Researcher: The target is the slr1659 superfamily regulator from Cyanophyceae: MKSDIVGEDYRILYDEQGNTVAFYGELSLSGSKDYEPIKQLLEEATSEELEQFTLDLKELYFLNSSGISMLSKFVIGMRKSDTQLIVIGSEEIPWQKKSLSNLQKFLPSLQLVMEASEETS

The starting design is a 75-residue minibinder: HEEEERERERREELEELMQDFTSFHLEQDGERFERYAERNGDLDEDEIEREGNKLIDRFRRETEELIRELEEAMQ

Computed backbone of the complex, before any changes:
């Protein structure tokens, strides 16, 4: 059974075969309690020892302060695991350019991949 | 002594990192609240101040929780 989470302005899709959770849209929930189902999805997706897991954020255009707190807690929790965490972000999304490199300080083994738009020819 | 001093220095570094890391998102929360207030009519000044204080209080609690979780993970 897929464990996708869909809200009015956002989607979070779990690709079990690819060991990837992808976030889309705008996440601005009221507090950490509202984010708990999302954190649980991430924890369930990584509950077995995986060689690697991908968190794809390149289409998550907004994340509020409670959201970054939830994400940071997940990243910190990955310190207990041997799983390689890969985070994919976008240089064109301001909160990601500002904040995602800091996740590497919480988990030194984290691999951050920042994608940039190429100019249109 | 050396281990205790290194732990204190690490905690101070983490606190500075966390403050810098989260201040951007608090500004974003404030800007979205201001746009919400514009869309939903005339919130009075007391309500705006109260909602702003809620954002700040939540941000501080969540930051403190994050610091604690990071410290536990680093033991």
């Amino acid at each position: 059974m897929k464990s996708d989470i869909v809200g009015e302005d956002y989607r979070i899709l779990y690709d079990e075969q690819g060991n990837t959770v992808a976030f889309y849209g705008e996440l601005s929930l009221s507090g950490s309690k509202d984010y708990e189902p999302i954190k649980q999805l991430l924890e369930e997706a990584t509950s077995e020892e995986l060689e690697q897991f991908t968190l794809d954020l390149k289409e998550l255009y907004f994340l509020n302060s409670s959201g970054i707190s939830m994400l940071s807690k997940f990243v910190i929790g990955m310190r207990k695991s041997d799983t390689q965490l890969i985070v994919i972000g976008s240089e064109e999304i301001p909160w990601q350019k500002k904040s995602l490199s800091n996740l590497q300080k919480f988990l030194p083994s984290l691999q951050l991949v920042m994608e940039a738009s190429e100019e249109t020819s | 002594h050396e281990e205790e001093e290194r732990e204190r220095e690490r905690r101070e570094e983490l606190e500075e990192l966390m403050q810098d890391f989260t201040s951007f998102h608090l500004e974003q929360d404030g800007e979205r609240f201001e746009r919400y207030a514009e869309r939903n009519g005339d919130l009075d000044e007391d309500e705006i101040e109260r909602e702003g204080n809620k954002l700040i209080d939540r941000f501080r609690r969540e930051t403190e929780e994050l610091i604690r979780e990071l410290e536990e993970a680093m033991q």

How does it sit?

Modeller: It lays two helices against the target. On the first, F21 packs against the target's I68, S99, N102 and F106, while H25 and D29 hydrogen bond around target residues L63 to S65. On the second, L66 and L70 cover the target's I76. Every structure and outcome here is computed, with no experiment behind it.

Researcher: Give a predicted verdict on F to M at binder position 59, which grazes the target's S65: tighter, looser, or same binding?

Modeller: Looser, with no reliable placement on the target. So light a contact hardly explains that; perhaps the ring helps support the binder's helices.

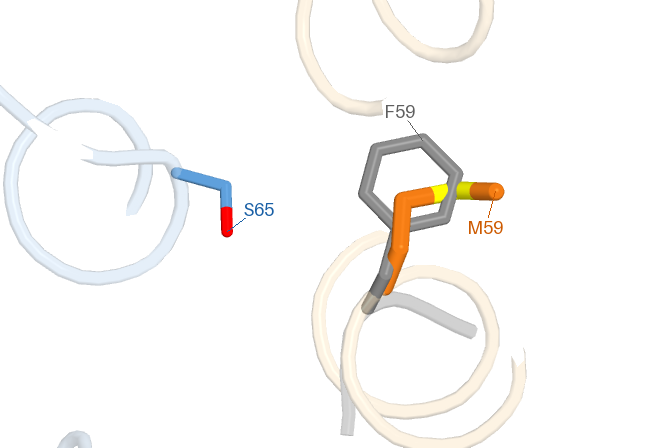
F to M at position 59 beside target S65, with the old side chain gray, the new one orange and target residues blue. Here and below, any dashes link polar atoms that lie close in one sampled model; only those that persist from model to model count as bonds in the text.

Researcher: Suppose someone swaps in F to Y at position 24, Q to N at 28 and R to Q at 58. On the target, F24 touches W95 and K98, Q28 meets F62 and the L63 backbone, and R58 bonds to the S30 backbone. Is that a predicted upgrade?

Modeller: No, a large downgrade, and the binder finds no convincing position. The shorter side chains at 28 and 58 may fall short of their partners, but the mutations can't be separated.

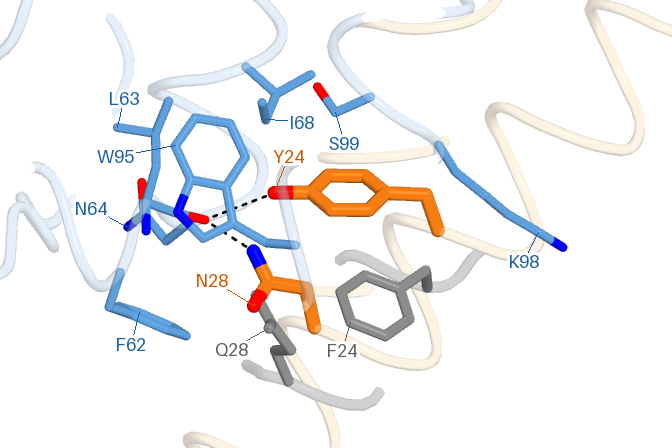
F to Y at position 24 and Q to N at 28, near target F62, L63, W95 and K98.

Researcher: Would R to L at position 6, F to I at 24 and F to L at 33 tighten or loosen the modelled grip? Only F24 has steady target contacts, with W95 and K98.

Modeller: Tighten it, and this becomes the current lead. I24 keeps both partners, while L6 and L33 stay off the target. The binder's D20 gains contacts with target K98 and N102, and its H25 packs on L63, though its M18 leaves F106. The helix may seat better, but no single mutation can take the credit.

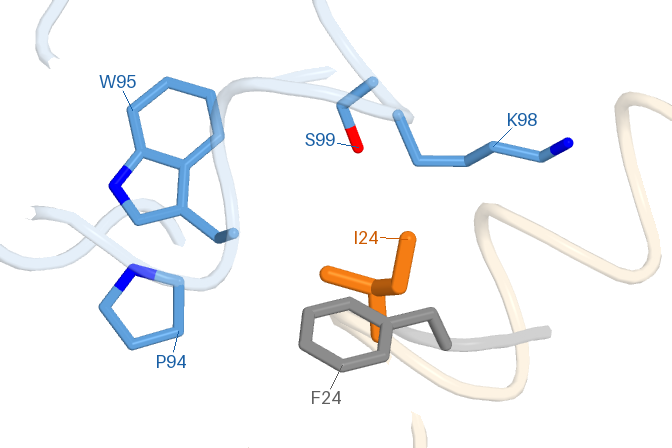
F to I at position 24, near target W95 and K98.

Researcher: What's the predicted verdict on L to V at position 17, which rests on the target's N102, K105 and F106?

Modeller: Much tighter, so it joins the current lead. V17 keeps N102 and F106 but releases K105, and the binder's D20 loses a salt bridge to target K98. Those losses don't explain the gain; possibly a compact side chain fits here with less crowding.

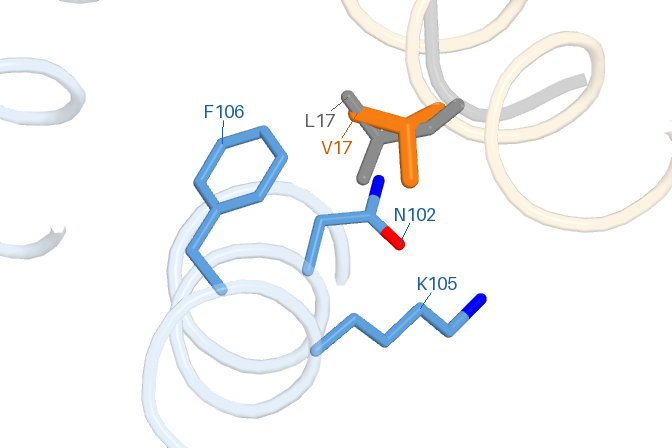
L to V at position 17, near target N102, K105 and F106.

Researcher: Suppose we take E to S at position 69, which packs on the target's K73. Is that an expected upgrade?

Modeller: No, more of a wash, and the current lead stays. S69 in the binder only brushes target K73 and I76, suggesting the glutamate contributes little.

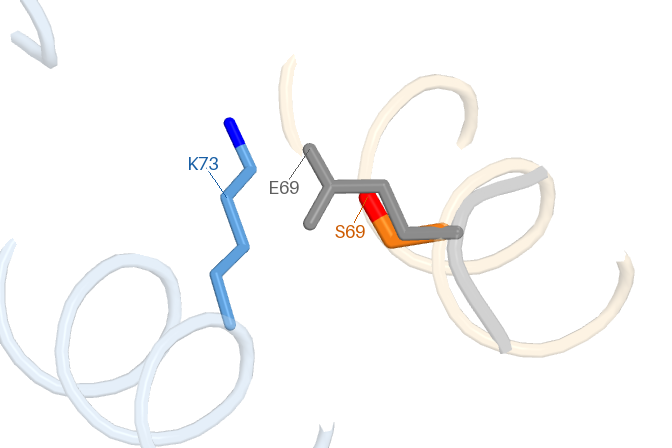
E to S at position 69, beside target K73.

Researcher: Would E to L at position 13, which touches the target's K105, tighten or loosen the predicted grip?

Modeller: Neither, likely, so it isn't kept. L13 reaches target F106 as well as K105, but the binder's F21 loses F106. One hydrophobic contact may simply replace another.

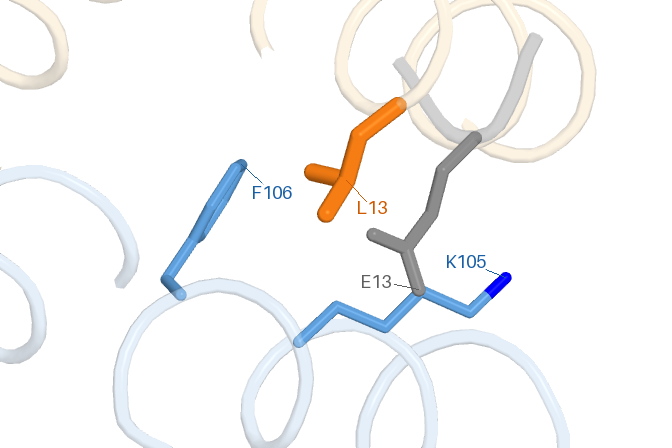
E to L at position 13, near target K105 and F106.

Researcher: Give a predicted verdict on L to Y at position 70, which lies against the target's I76 and F106.

Modeller: Tighter, and it enters the current lead. Y70 has the same packing partners, and its broad ring plausibly covers that hydrophobic patch more fully.

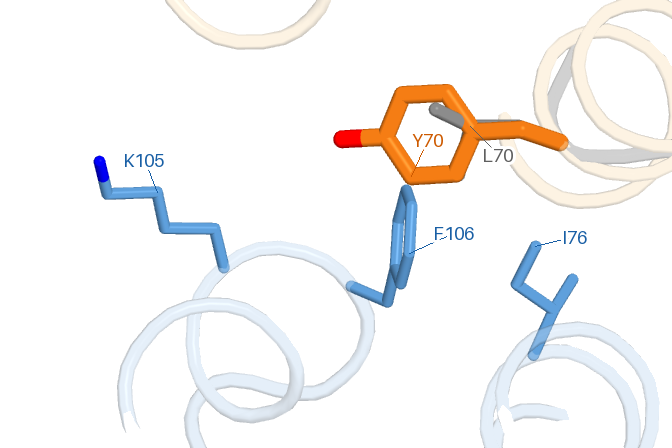
L to Y at position 70, near target I76, K105 and F106.

Researcher: Suppose someone swaps in D to E at position 20, F to W at 21 and E to W at 69. On the target, D20 meets K98 and N102, F21 meets I68, S99, N102 and F106, and E69 meets K73. A predicted upgrade?

Modeller: No, a large downgrade. E20 keeps its partners. W21 adds target S72, L103 and a hydrogen bond to S99, while W69 adds I76 and a bond to the K73 backbone. Yet the binder's V17 loses F106 and its I24 loses K98. The bulky rings may pry their neighbours away.

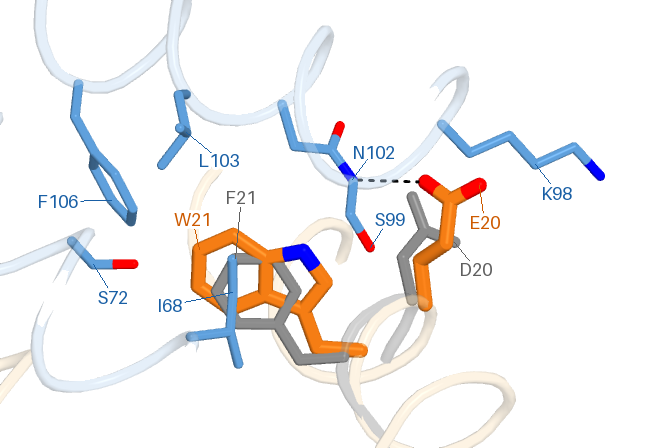
F to W at position 21 and D to E at 20, near target I68, K98, S99, N102 and F106.

Researcher: Would F to Y at position 21, G to L at 30 and Y to K at 70 tighten or loosen the modelled grip? F21 occupies that same site, G30 has no steady partner, and Y70 covers target I76 and F106.

Modeller: Loosen it. The binder sits differently, with Y21 and K70 off the target and L30 against target N102, K105 and F106. Adding a hydroxyl and a charge at hydrophobic contacts may spoil the original fit, while the leucine offers another.

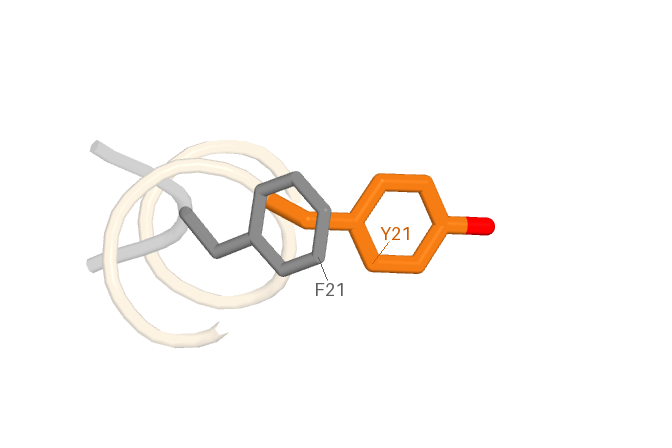
F to Y at position 21, with the old binder overlaid on the new pose and no target residue near enough to draw.

Researcher: What's the predicted verdict on H to S at position 1 with M to V at 74? H1 has no steady target contact, and M74 skims the target's R79.

Modeller: Tighter, and both pass into the current lead. S1 stays clear and V74 still only skims R79, so the contacts offer no explanation.

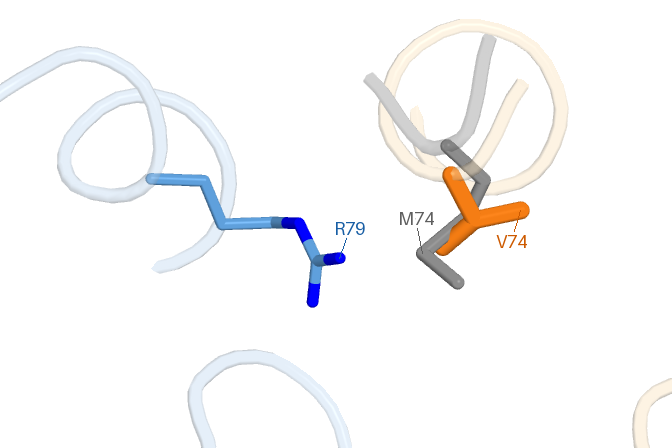
M to V at position 74, beside target R79.

Researcher: Suppose we take D to F at position 29, R to A at 58 and L to Y at 66. On the target, D29 touches N64 and bonds to S65, R58 bonds to S30 and S66, and L66 packs on S72, K73, I76 and F106. An expected upgrade?

Modeller: No, a large downgrade, without a dependable bound arrangement. The side chains of F29 and A58 cannot hydrogen bond, and Y66 may be too big. Any of them could be responsible.

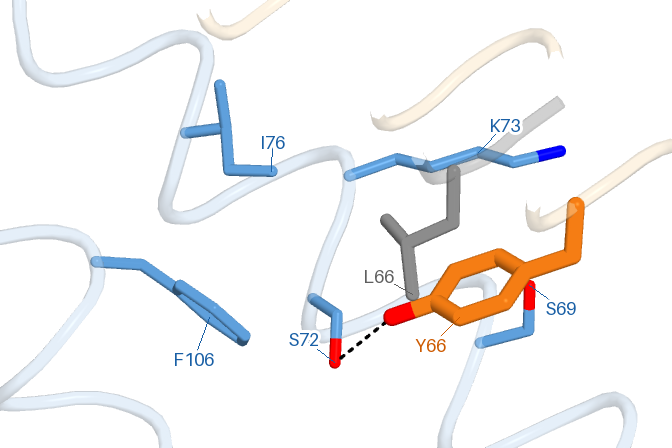
L to Y at position 66, near target S72, K73, I76 and F106.

Researcher: Would D to L at position 20 and L to I at 26 tighten or loosen the predicted grip? D20 packs on target K98 and bonds to N102, while L26 grazes S65.

Modeller: Loosen it greatly. L20 hardly reaches either partner. I26 packs on S65 and the binder's Q28 gains target W95, but its R58 loses the bond to S66, and its Y70 loses one that the current lead makes to the K105 backbone. Removing a polar anchor may shift the whole binder, though I26 could contribute.

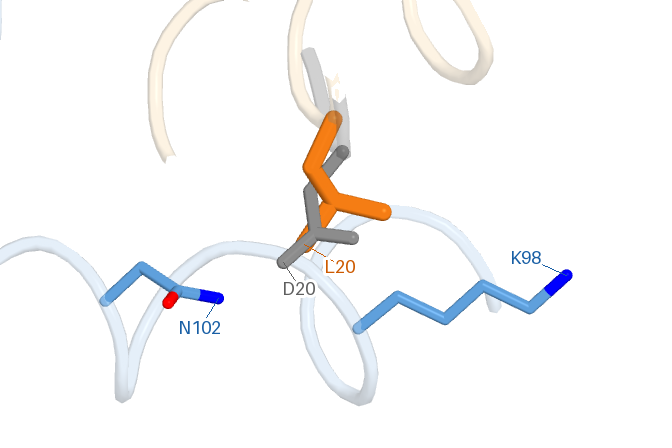
D to L at position 20, near target K98 and N102.

Researcher: Give a predicted verdict on R to A at position 35 with E to Q at 62. R35 is off the target, and E62 bonds to its S66.

Modeller: Same, so neither is kept. A35 stays clear, while Q62 bonds to target S32, S66 and S69. These serines seem to accept an amide as readily as an acid.

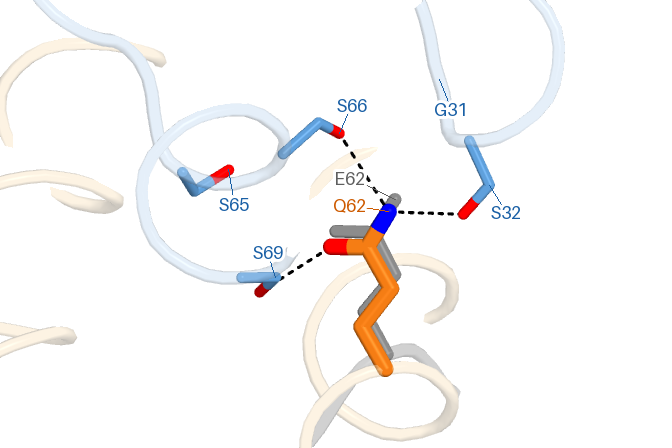
E to Q at position 62, near target S32, S66 and S69.

Researcher: Suppose someone swaps in E to P at position 2 and N to Q at 53, neither in steady contact with the target. A predicted upgrade?

Modeller: No, a wash, and the current lead stands. Both remain off the interface, and proline is probably tolerated so near a helix's start.

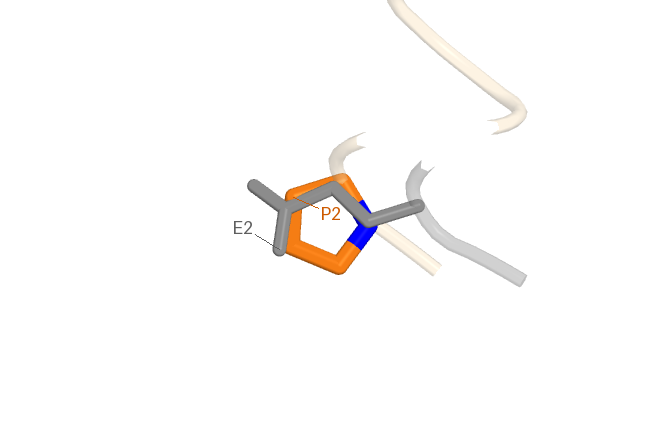
E to P at position 2, with no target residue near enough to draw.

Researcher: Would Y to E at position 36, with E to Q at 62, tighten or loosen the modelled grip? Y36 has no steady partner, and E62 bonds to target S66.

Modeller: Neither, likely, so both are dropped. E36 stays off the target and Q62 bonds to its S66 and S69. Again the extra hydrogen bonding brings no evident gain.

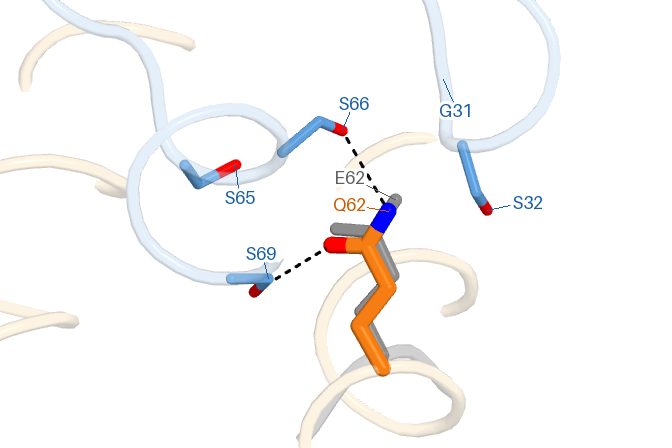
E to Q at position 62, with target G31, S32, S65, S66 and S69.

Researcher: What's the predicted verdict on E to R at position 3, which has no steady target contact?

Modeller: Same, and it isn't kept. R3 also stays clear, probably too distant for the charge reversal to matter.

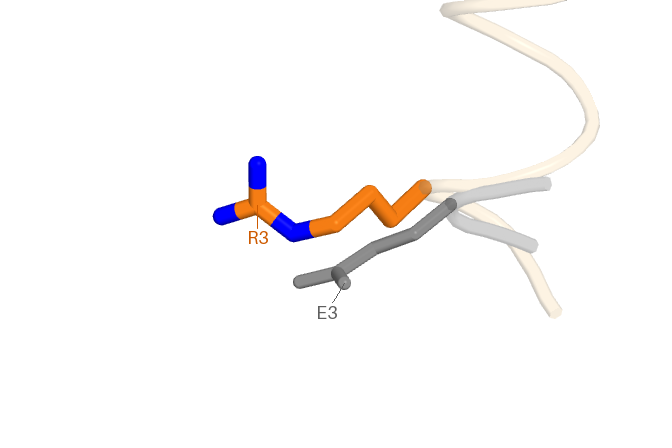
E to R at position 3, with no target residue near enough to draw.

Researcher: Suppose we take R to M at position 32, R to N at 58 and V to Q at 74. On the target, R32 pairs with E26 and packs on F62, R58 bonds to S30 and S66, and V74 skims R79. An expected upgrade?

Modeller: No, a large downgrade. Q74 gains a bond to R79, but M32 keeps only F62 and N58 scarcely reaches S30. The binder's D29 also loses target N64, and its Y70 the K105 bond. Losing the arginines' charge and reach is the likely cause.

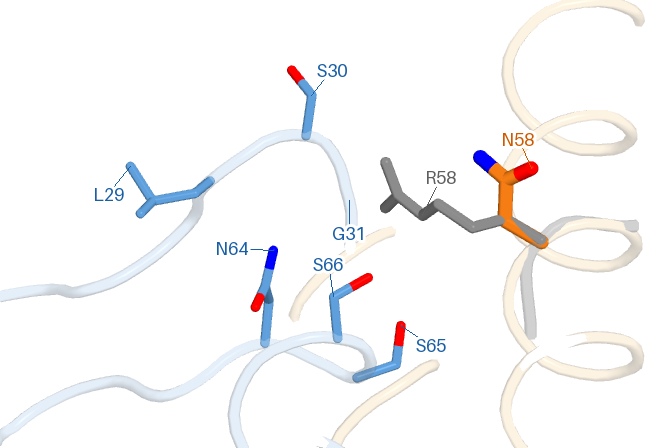
R to N at position 58, near target S30 and S66.

Researcher: Which design is best overall?

Modeller: The current lead, predicted to bind far better than the start. It carries S1, L6, V17, I24, L33, Y70 and V74: SEEEELERERREELEEVMQDFTSIHLEQDGERLERYAERNGDLDEDEIEREGNKLIDRFRRETEELIREYEEAVQ

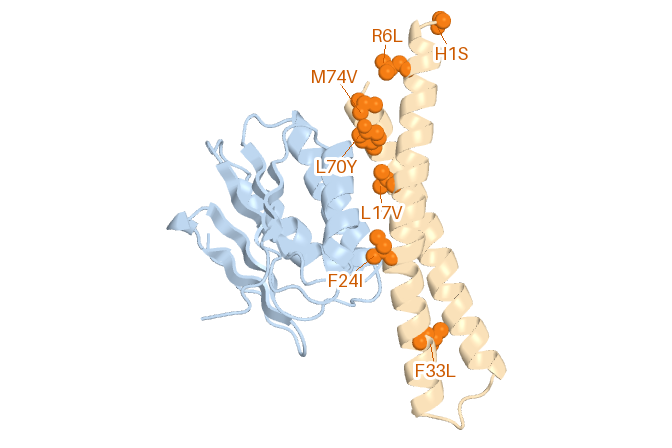
The final complex, with the target pale blue, the binder pale orange and side chains that differ from the start as orange spheres.

Researcher: What does this target want from a binder?

Modeller: The predictions favor well-fitted hydrophobic side chains around the target's I68, I76, W95 and F106. The clearest evidence is for compact valine at binder position 17 and aromatic tyrosine at 70, alongside F21, I24 and L66. F59 is worth keeping despite its light contact.

They also favor keeping the binder's polar anchors: D20 for target N102, H25 and D29 for L63 to S65, R32 for E26, and long, charged R58 for S30 and S66. Position 62 takes glutamate or glutamine, and 69 tolerates serine.

They argue against enlarging 21 or 66, shortening 58, or making 20, 29 or 32 hydrophobic, although those warnings all come from combined mutations. Extra contacts alone do not ensure tighter predicted binding.